# A nanobody interface on the tail terminator

A glutamate on a helix of the target, the tail terminator, stood at the centre of the site, where aromatic, polar and basic side chains of a 124-residue nanobody converged. All structures and effects described here were predicted, and none came from a binding measurement.

Target sequence: MPRLNVMGELREILESALGGVPVRVDLPGERPGTVVVVRRCGGARQDALVDSPQVEVLMWAPTEAEAEGLAERVGDAMSRLPFTRGFCACEELEMRTDYDYVARSPRWYALYRLKTFQPKEG

Starting nanobody: QVQLQESGGGLVQAGGSLRLSCTVSGRLPFSSAVGWFRQAAGKGREFVAAMRWKTGRTYHTDSVKGRFTISKDSAKNTMYLQMNSLKPEDTAVYYCAHAKFIEGEMLESEVVNWGQGTQVTVSS

Here is the predicted structure of the unmutated complex.
């Protein structure tokens, strides 16, 4: 299975865990008040089966309290990721507030290093 | 990695109070919760209370709500369980526990680090 699907799978996992919060791989032109964006920002592929993507997660919400709650829920979902097929590890590198002065919106920033493994036919 | 050190257990009369401490060492991810379980003789461990380490959000089981208060001293990396209006049924070994996430209650299966336990005995 291609490595390119890691970000699509992550988006789906987070969207399911967050129950109605949109999770995107790019920021839409008309942004919802509450939205999560996931992006690959680095990492090295070890071989055809093993990848170590570095992933940013951006989390907008209308208030600082809602943004903090969203960060808690994203953190929970990411911490459970190693129990999901194809995801071997998830290390939190950063988690912090990151107010969006252009949009005038509360925002949180997270940075993770994942370890992914393309399972053999099982 | 993460280590937990409990203290503060002992013998107390019914209606009395006791404060347990749990000192946490090591780096905790943002989503981590630290909390308390207890185990009475001949029974399984049951959840008592927990807090999200970074945000301070707290969780309590119904049987201790209003009597037990969980708090943290961030400067000392120490969580406390203040136990008031103690009853004989509160007699148990109390364990500090760390889980990487929490949804409502902390589940025993989600605990990744345990303390050694401290005995609390409430006499009639």
């Amino acid at each position: 299975m291609p490595r390119l699907n890691v970000m699509g799978e992550l988006r789906e996992i987070l969207e399911s865990a967050l129950g109605g919060v949109p999770v995107r791989v790019d920021l839409p032109g008309e942004r919802p008040g509450t939205v999560v964006v996931v992006r690959r920002c680095g990492g090295a592929r070890q071989d055809a089966l093993v990848d170590s993507p570095q992933v940013e997660v951006l989390m907008w919400a209308p208030t600082e309290a809602e943004a903090e709650g969203l960060a808690e829920r994203v953190g929970d979902a990411m911490s459970r990721l190693p129990f999901t097929r194809g995801f071997c590890a998830c290390e939190e590198l950063e988690m912090r507030t990151d107010y969006d002065y252009v949009a005038r919106s509360p925002r949180w920033y997270a940075l993770y290093r994942l370890k992914t493994f393309q399972p053999k036919e099982g | 990695q993460v280590q937990l050190q409990e203290s503060g257990g002992g013998l107390v009369q019914a209606g009395g109070s006791l404060r347990l401490s749990c000192t946490v060492s090591g780096r905790l991810p943002f989503s981590s919760a630290v909390g308390w379980f207890r185990q009475a003789a001949g029974k399984g461990r049951e959840f008592v209370a927990a807090m999200r380490w970074k945000t301070g959000r707290t969780y309590h089981t119904d049987s201790v709500k209003g009597r037990f208060t969980i708090s943290k001293d961030s400067a000392k990396n120490t969580m406390y369980l203040q136990m008031n209006s103690l009853k004989p049924e509160d007699t148990a070994v109390y364990y500090c526990a760390h889980a990487k996430f929490i949804e409502g209650e902390m589940l025993e299966s989600e605990v990744v680090n345990w303390g050694q336990g401290t005995q609390v005995t409430v006499s009639s």

Residues are numbered sequentially along each chain, without an antibody scheme. The glutamate was target E72, met by R52, T55 and R57 of the binder's CDR2 and by F30 of its CDR1. CDR3 lay farther along the helix, near target D76, S79 and R80. Each mutant was made from the running best, initially the starting design, and compared with it.

## The CDR1 aromatic site and the rim

F30V, in CDR1, was expected to hurt binding. Binder F30 had rested against target A71, E72, M95 and W108, with a hydrogen bond from its backbone to E92. The mutant could not be placed reliably. A short, branched valine probably could not span this largely nonpolar patch between helix and strands.

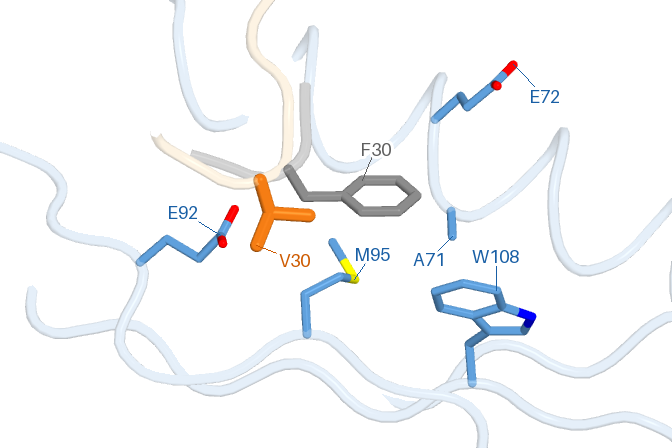
F30V overlaid on the earlier pose near target A71, E72, E92, M95 and W108, with the old side chain gray, the new one orange and target residues blue. The close-ups each come from a single predicted structure, whose polar contacts are dashed; the description keeps to bonds found in a majority of the models.

The CDR3 pair K100D/E110D was also expected to hurt. Binder K100 had only grazed target S79, and E110 had made no lasting contact, so direct contacts did not explain why the pose became uncertain. Replacing a positive charge with a negative one may have been unfavorable near an acidic helix.

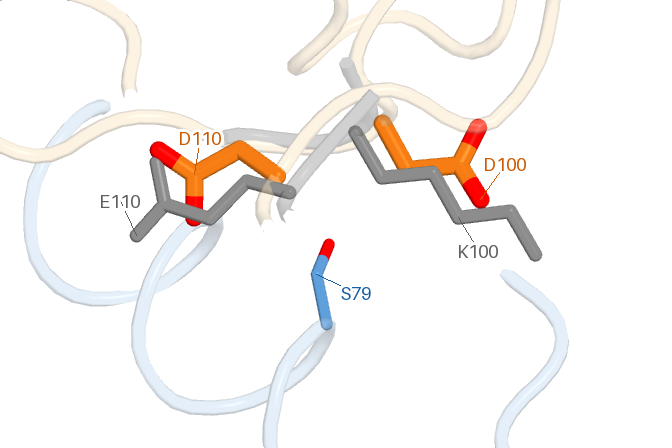
K100D/E110D superimposed on the earlier pose, with target S79.

P29I/K100D, spanning CDR1 and CDR3, was expected to hurt as well. Binder P29 and K100 had made only glancing contact with target E92 and S79, respectively, and no dependable pose emerged after their replacement. The recurrence of K100D cast suspicion on the aspartate, although neither mutant isolated it.

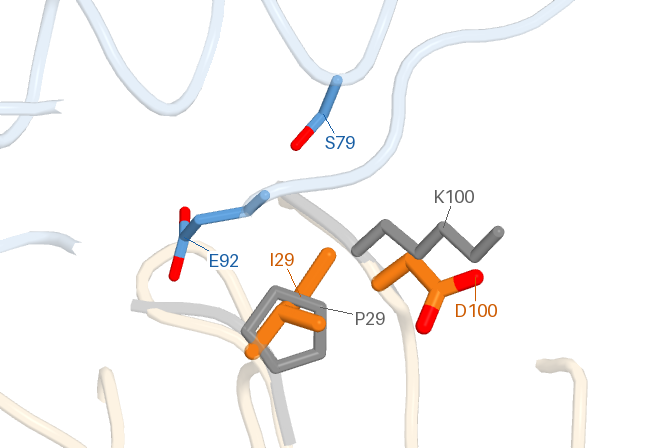
P29I/K100D beside target S79 and E92.

## Polar contacts in CDR1 and CDR2

For R27P/S31T, the expected effect was to hurt binding. In CDR1, R27 had hydrogen-bonded to the backbone of target E92, while S31 had lain against G75 and hydrogen-bonded to S79. The mutant's placement was unresolved. Proline cannot donate a hydrogen bond, and threonine adds a methyl group close to the helix, so either could have been responsible.

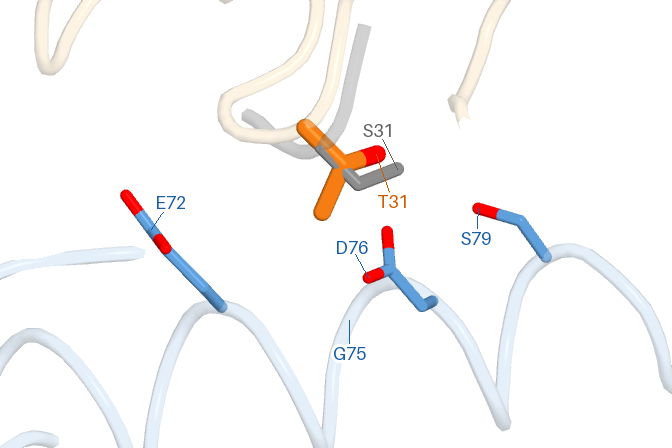
S31T among target E72, G75, D76 and S79.

In CDR2, R52K/R57F was expected to hurt. Binder R52 had formed salt bridges with target E72 and D76, and R57 had paired with E72. No trustworthy arrangement replaced these. Phenylalanine removed a charge and lysine lacked arginine's broad hydrogen-bonding group, which together plausibly made the loop a poorer match for the acidic helix.

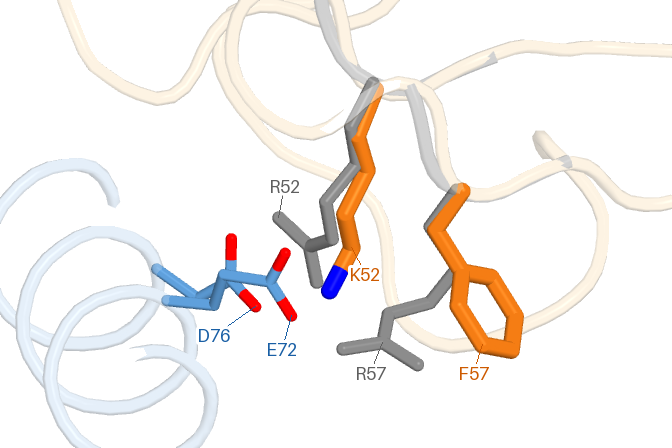
R52K/R57F laid onto the earlier pose, facing target E72 and D76.

## The aromatic positions and their neighbors

F30Y/K100S was expected to hurt binding, and its position on the target was uncertain. Tyrosine kept the CDR1 ring but brought a hydroxyl toward the patch around target M95 and W108, where it may have lacked room or a partner. The loss of the CDR3 lysine near target S79 could also have contributed.

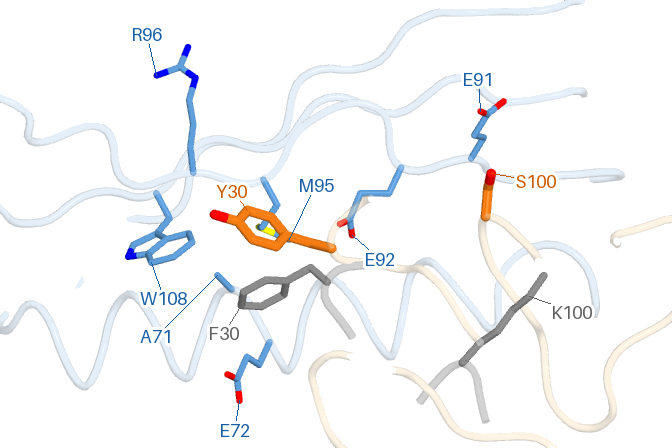
F30Y/K100S with target A71, E72, E91, E92, M95, R96 and W108.

I102L/E103T, in CDR3, was expected to help greatly and became the running best. Binder I102 had scarcely reached target D76, whereas L102 hydrogen-bonded to it through its backbone. T103 still lay against target R80 but gave up the salt bridge made by E103. In CDR1, S31 gained a hydrogen bond to the backbone of target G75.

Leucine may have let the loop settle closer, and removing a glutamate may have eased repulsion from the helix's acidic residues. Neither mutation was tested alone, and both were carried forward.

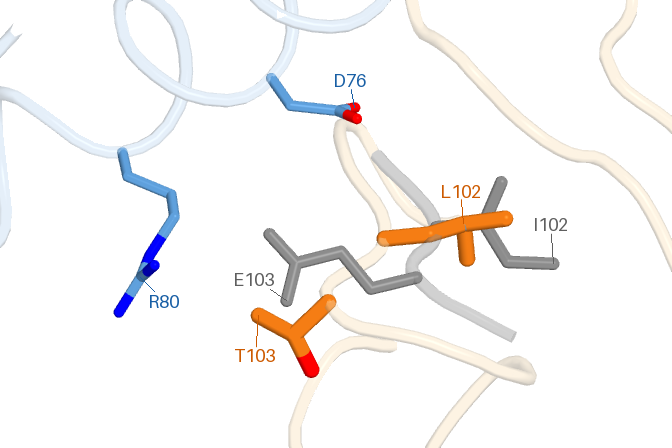
I102L/E103T next to target D76 and R80.

On this new background, F101L was expected to hurt severely. The CDR3 phenylalanine had covered target D76, S79, R80 and F83, and with leucine the nanobody had no well-defined pose. Hydrophobicity alone seemed insufficient at a position where a broad, flat ring could lie along the helix and reach the target's own phenylalanine.

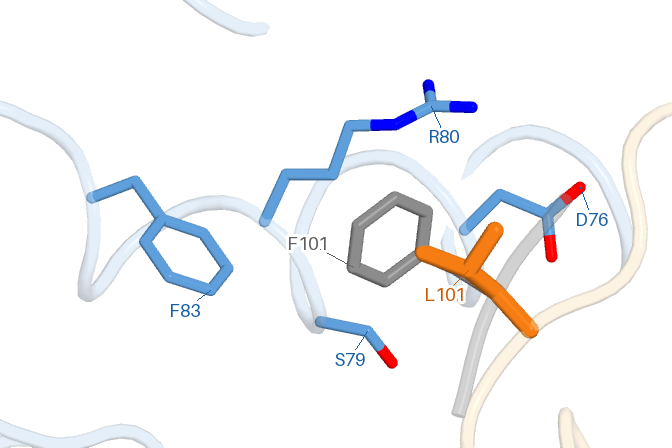
F101L amid target D76, S79, R80 and F83.

T55R/F101E was likewise expected to hurt a great deal. In CDR2, T55 had touched target E68 and hydrogen-bonded to E72. Arginine suited those residues in charge but may have been too long, while glutamate replaced the CDR3 ring with a negative charge near target D76. The mutant gave no reliable complex, and the two effects could not be separated.

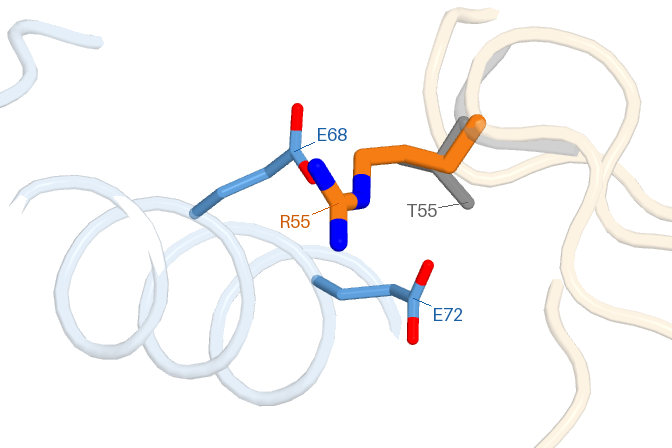
T55R overlaid on the earlier pose beside target E68 and E72.

## Close packing around the central helix

The adjacent CDR1 mutations F30L/S31D were expected to hurt markedly. In the running best, binder S31 sat against target G75 and D76 and hydrogen-bonded to the G75 backbone. Aspartate would normally be unable to donate that bond and would bring like charges together. With the neighboring ring also removed, the mutant could not be positioned with confidence.

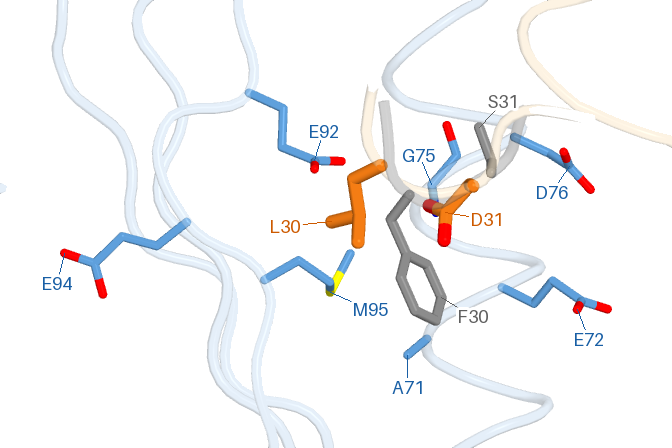
F30L/S31D on the earlier pose, with target A71, E72, G75, D76, E92, E94 and M95.

F30L alone was also expected to hurt greatly, so a large loss did not require S31D. The fit of binder F30 against target A71, E72, M95 and W108 gave way to an uncertain pose. Together with F30V, this suggested that the patch needed the reach and flat face of a ring, which neither aliphatic side chain supplied.

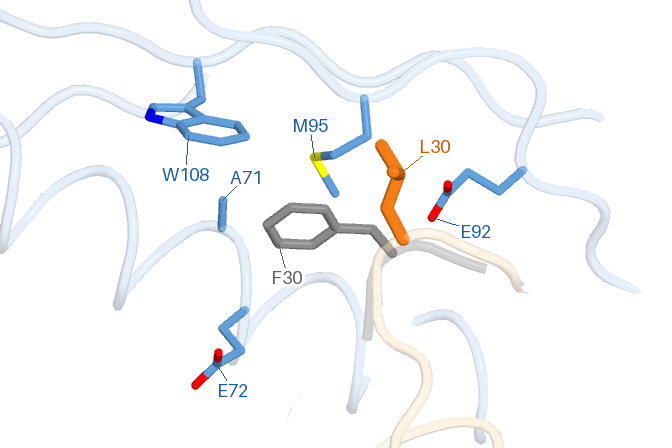
F30L superimposed on the earlier pose near target A71, E72, E92, M95 and W108.

A single CDR2 mutation, T55Y, was expected to hurt substantially. The compact threonine had fitted beside target E68 while hydrogen-bonding to E72, but the tyrosine mutant lacked a convincing placement. Tyrosine holds its hydroxyl much farther from the backbone. Limited room would account for this result and was compatible with the earlier mutant containing T55R.

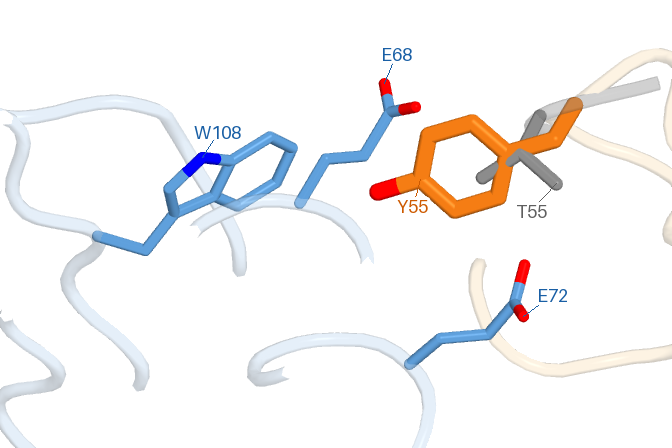
T55Y laid onto the earlier pose, with target E68, E72 and W108.

With S31Y/K100I, the mutations were again expected to hurt severely, and no clear pose remained. Binder S31 had approached the helix at target G75, where the absence of a side chain allows close contact, and tyrosine was probably too bulky there. The CDR3 lysine had merely brushed target S79, but an effect of its replacement could not be excluded.

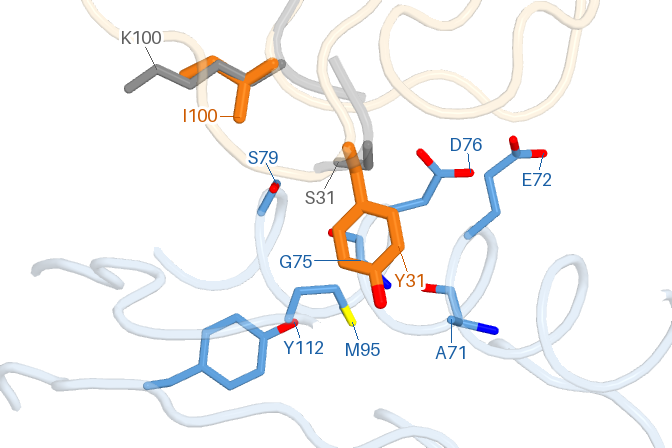
S31Y/K100I on the earlier pose, with target A71, E72, G75, D76, S79, M95 and Y112.

## The strand and helix contacts

R27Y, in CDR1, was expected to make little difference and was not carried forward. Binder R27 had hydrogen-bonded to the backbone of target L93 in the running best, whereas Y27 bonded to E92. Binder S31 also exchanged its bond to the target G75 backbone for bonds to the backbones of E72 and D76. The old and new polar contacts appeared to be of similar value.

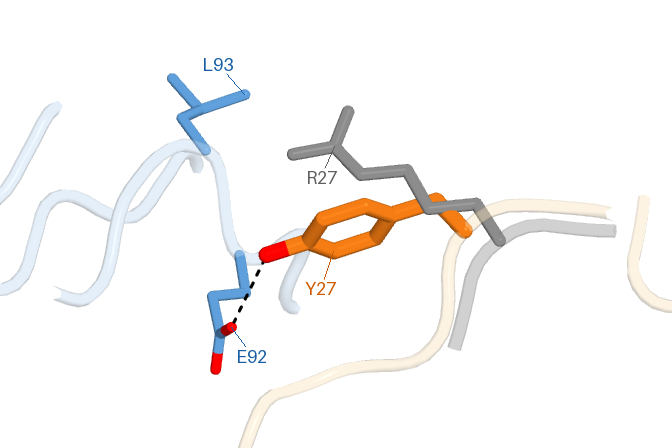
R27Y beside target E92 and L93.

In CDR3, F101N was expected to hurt greatly. A small polar amide replaced the ring that had stretched across target D76, S79, R80 and F83, and the complex became poorly defined. As with leucine and glutamate at this position, loss of the broad aromatic surface was a likely cause.

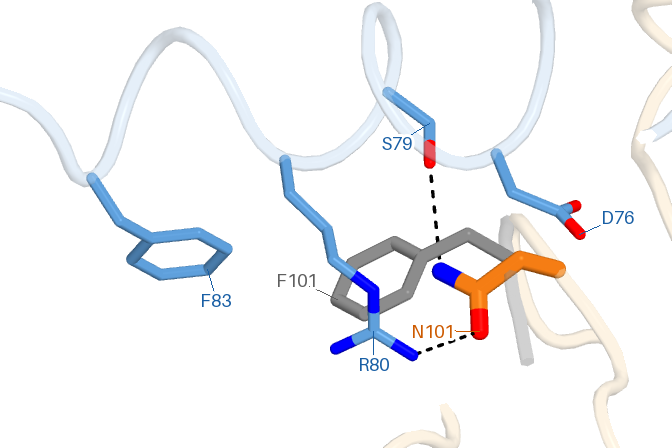
F101N with target D76, S79, R80 and F83.

P29G/S31D was expected to hurt by a wide margin and yielded no credible pose. Binder P29 had only skimmed target S79 and E92, but glycine could have loosened CDR1 immediately beside F30. Aspartate again replaced the serine bonded to the target G75 backbone, near acidic D76. Both mutants containing S31D fared poorly, though each carried another mutation.

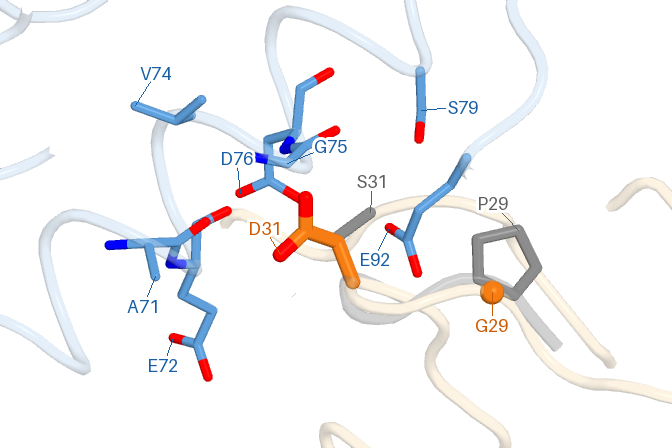
P29G/S31D overlaid on the earlier pose, with target A71, E72, V74, G75, D76, S79 and E92.

By itself, R52Q was expected to hurt strongly. The CDR2 arginine had lain against target E72 and formed salt bridges with E72 and D76, and the mutant's orientation was unresolved. Glutamine is shorter and neutral. Since the earlier lysine-containing pair had also fared worse, arginine's reach and shape may have mattered along with its charge.

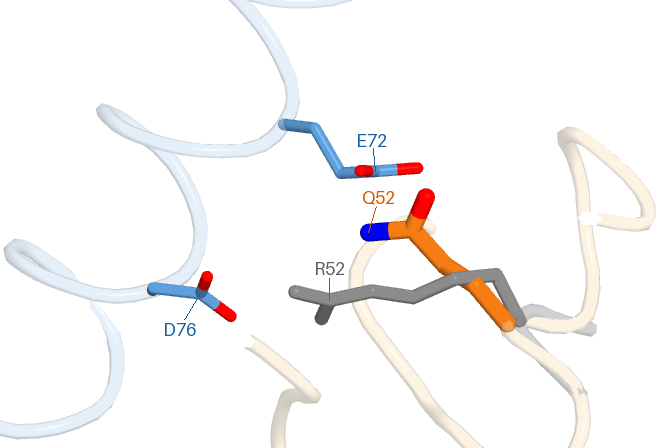
R52Q superimposed on the earlier pose, facing target E72 and D76.

P29I alone was expected to help and became the running best. In CDR1, I29 rested against target E92, which proline had hardly reached, and binder T55 gained packing against target E72. Binder S31 lost its bond to the G75 backbone and its contact with D76, while R52 lost its salt bridge to E72.

The added packing apparently outweighed these losses. The contrast with P29I/K100D again pointed to the aspartate, although that mutant had also lacked I102L/E103T.

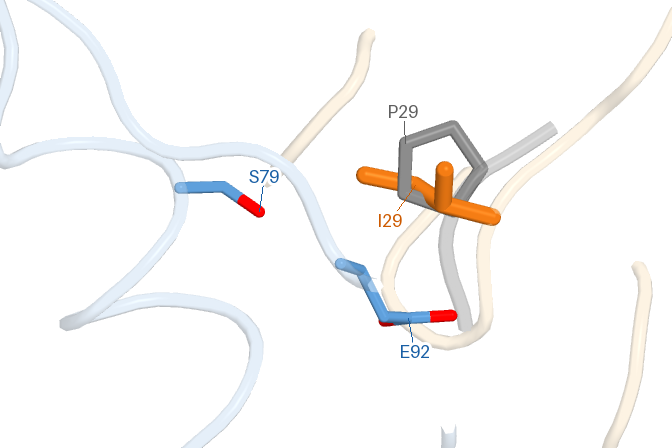
P29I next to target S79 and E92.

## The assembled interface

The overall best design carried P29I/I102L/E103T. Together, these mutations were expected to help greatly relative to the start, although the interface was predicted with only moderate confidence.

Final nanobody: QVQLQESGGGLVQAGGSLRLSCTVSGRLIFSSAVGWFRQAAGKGREFVAAMRWKTGRTYHTDSVKGRFTISKDSAKNTMYLQMNSLKPEDTAVYYCAHAKFLTGEMLESEVVNWGQGTQVTVSS

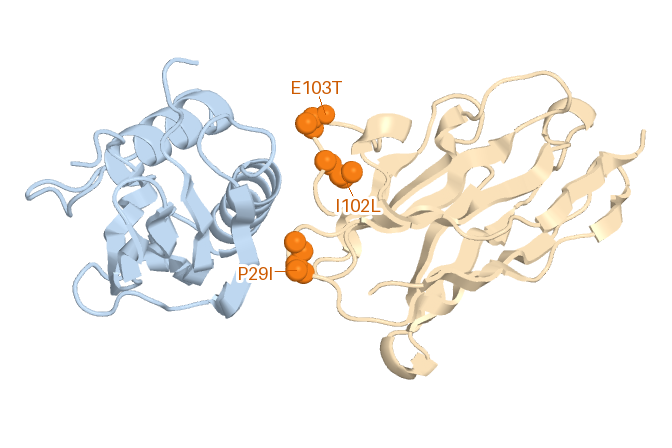
The whole final complex, with the target pale blue, the binder pale orange and the side chains of P29I/I102L/E103T as orange spheres.

## Side-chain preferences of the site

The predictions favored phenylalanine at binder positions 30 and 101. F30 covered target A71, E72, M95 and W108, while F101 covered D76, S79, R80 and F83. The acidic part of the helix was best served by binder R52 and R57, paired in the final design with target D76 and E72, respectively. Small hydroxyl side chains suited the close approaches, with binder S31 at target G75 and S79, and T55 at E68 and E72. Support for S31 and R57 came only from contacts and paired mutations.

At the rim, the predictions favored binder I29 against target E92, and the L102/T103 combination, with a backbone hydrogen bond to target D76 and a neutral side chain against R80. Binder position 27 accepted either arginine or tyrosine.

The predictions argued against replacing either phenylalanine with a smaller side chain, neutralizing R52 or placing a bulky residue at position 55. More tentatively, they disfavored tyrosine at position 30, added bulk at position 31, and aspartate at position 31 or 100 near the acidic helix.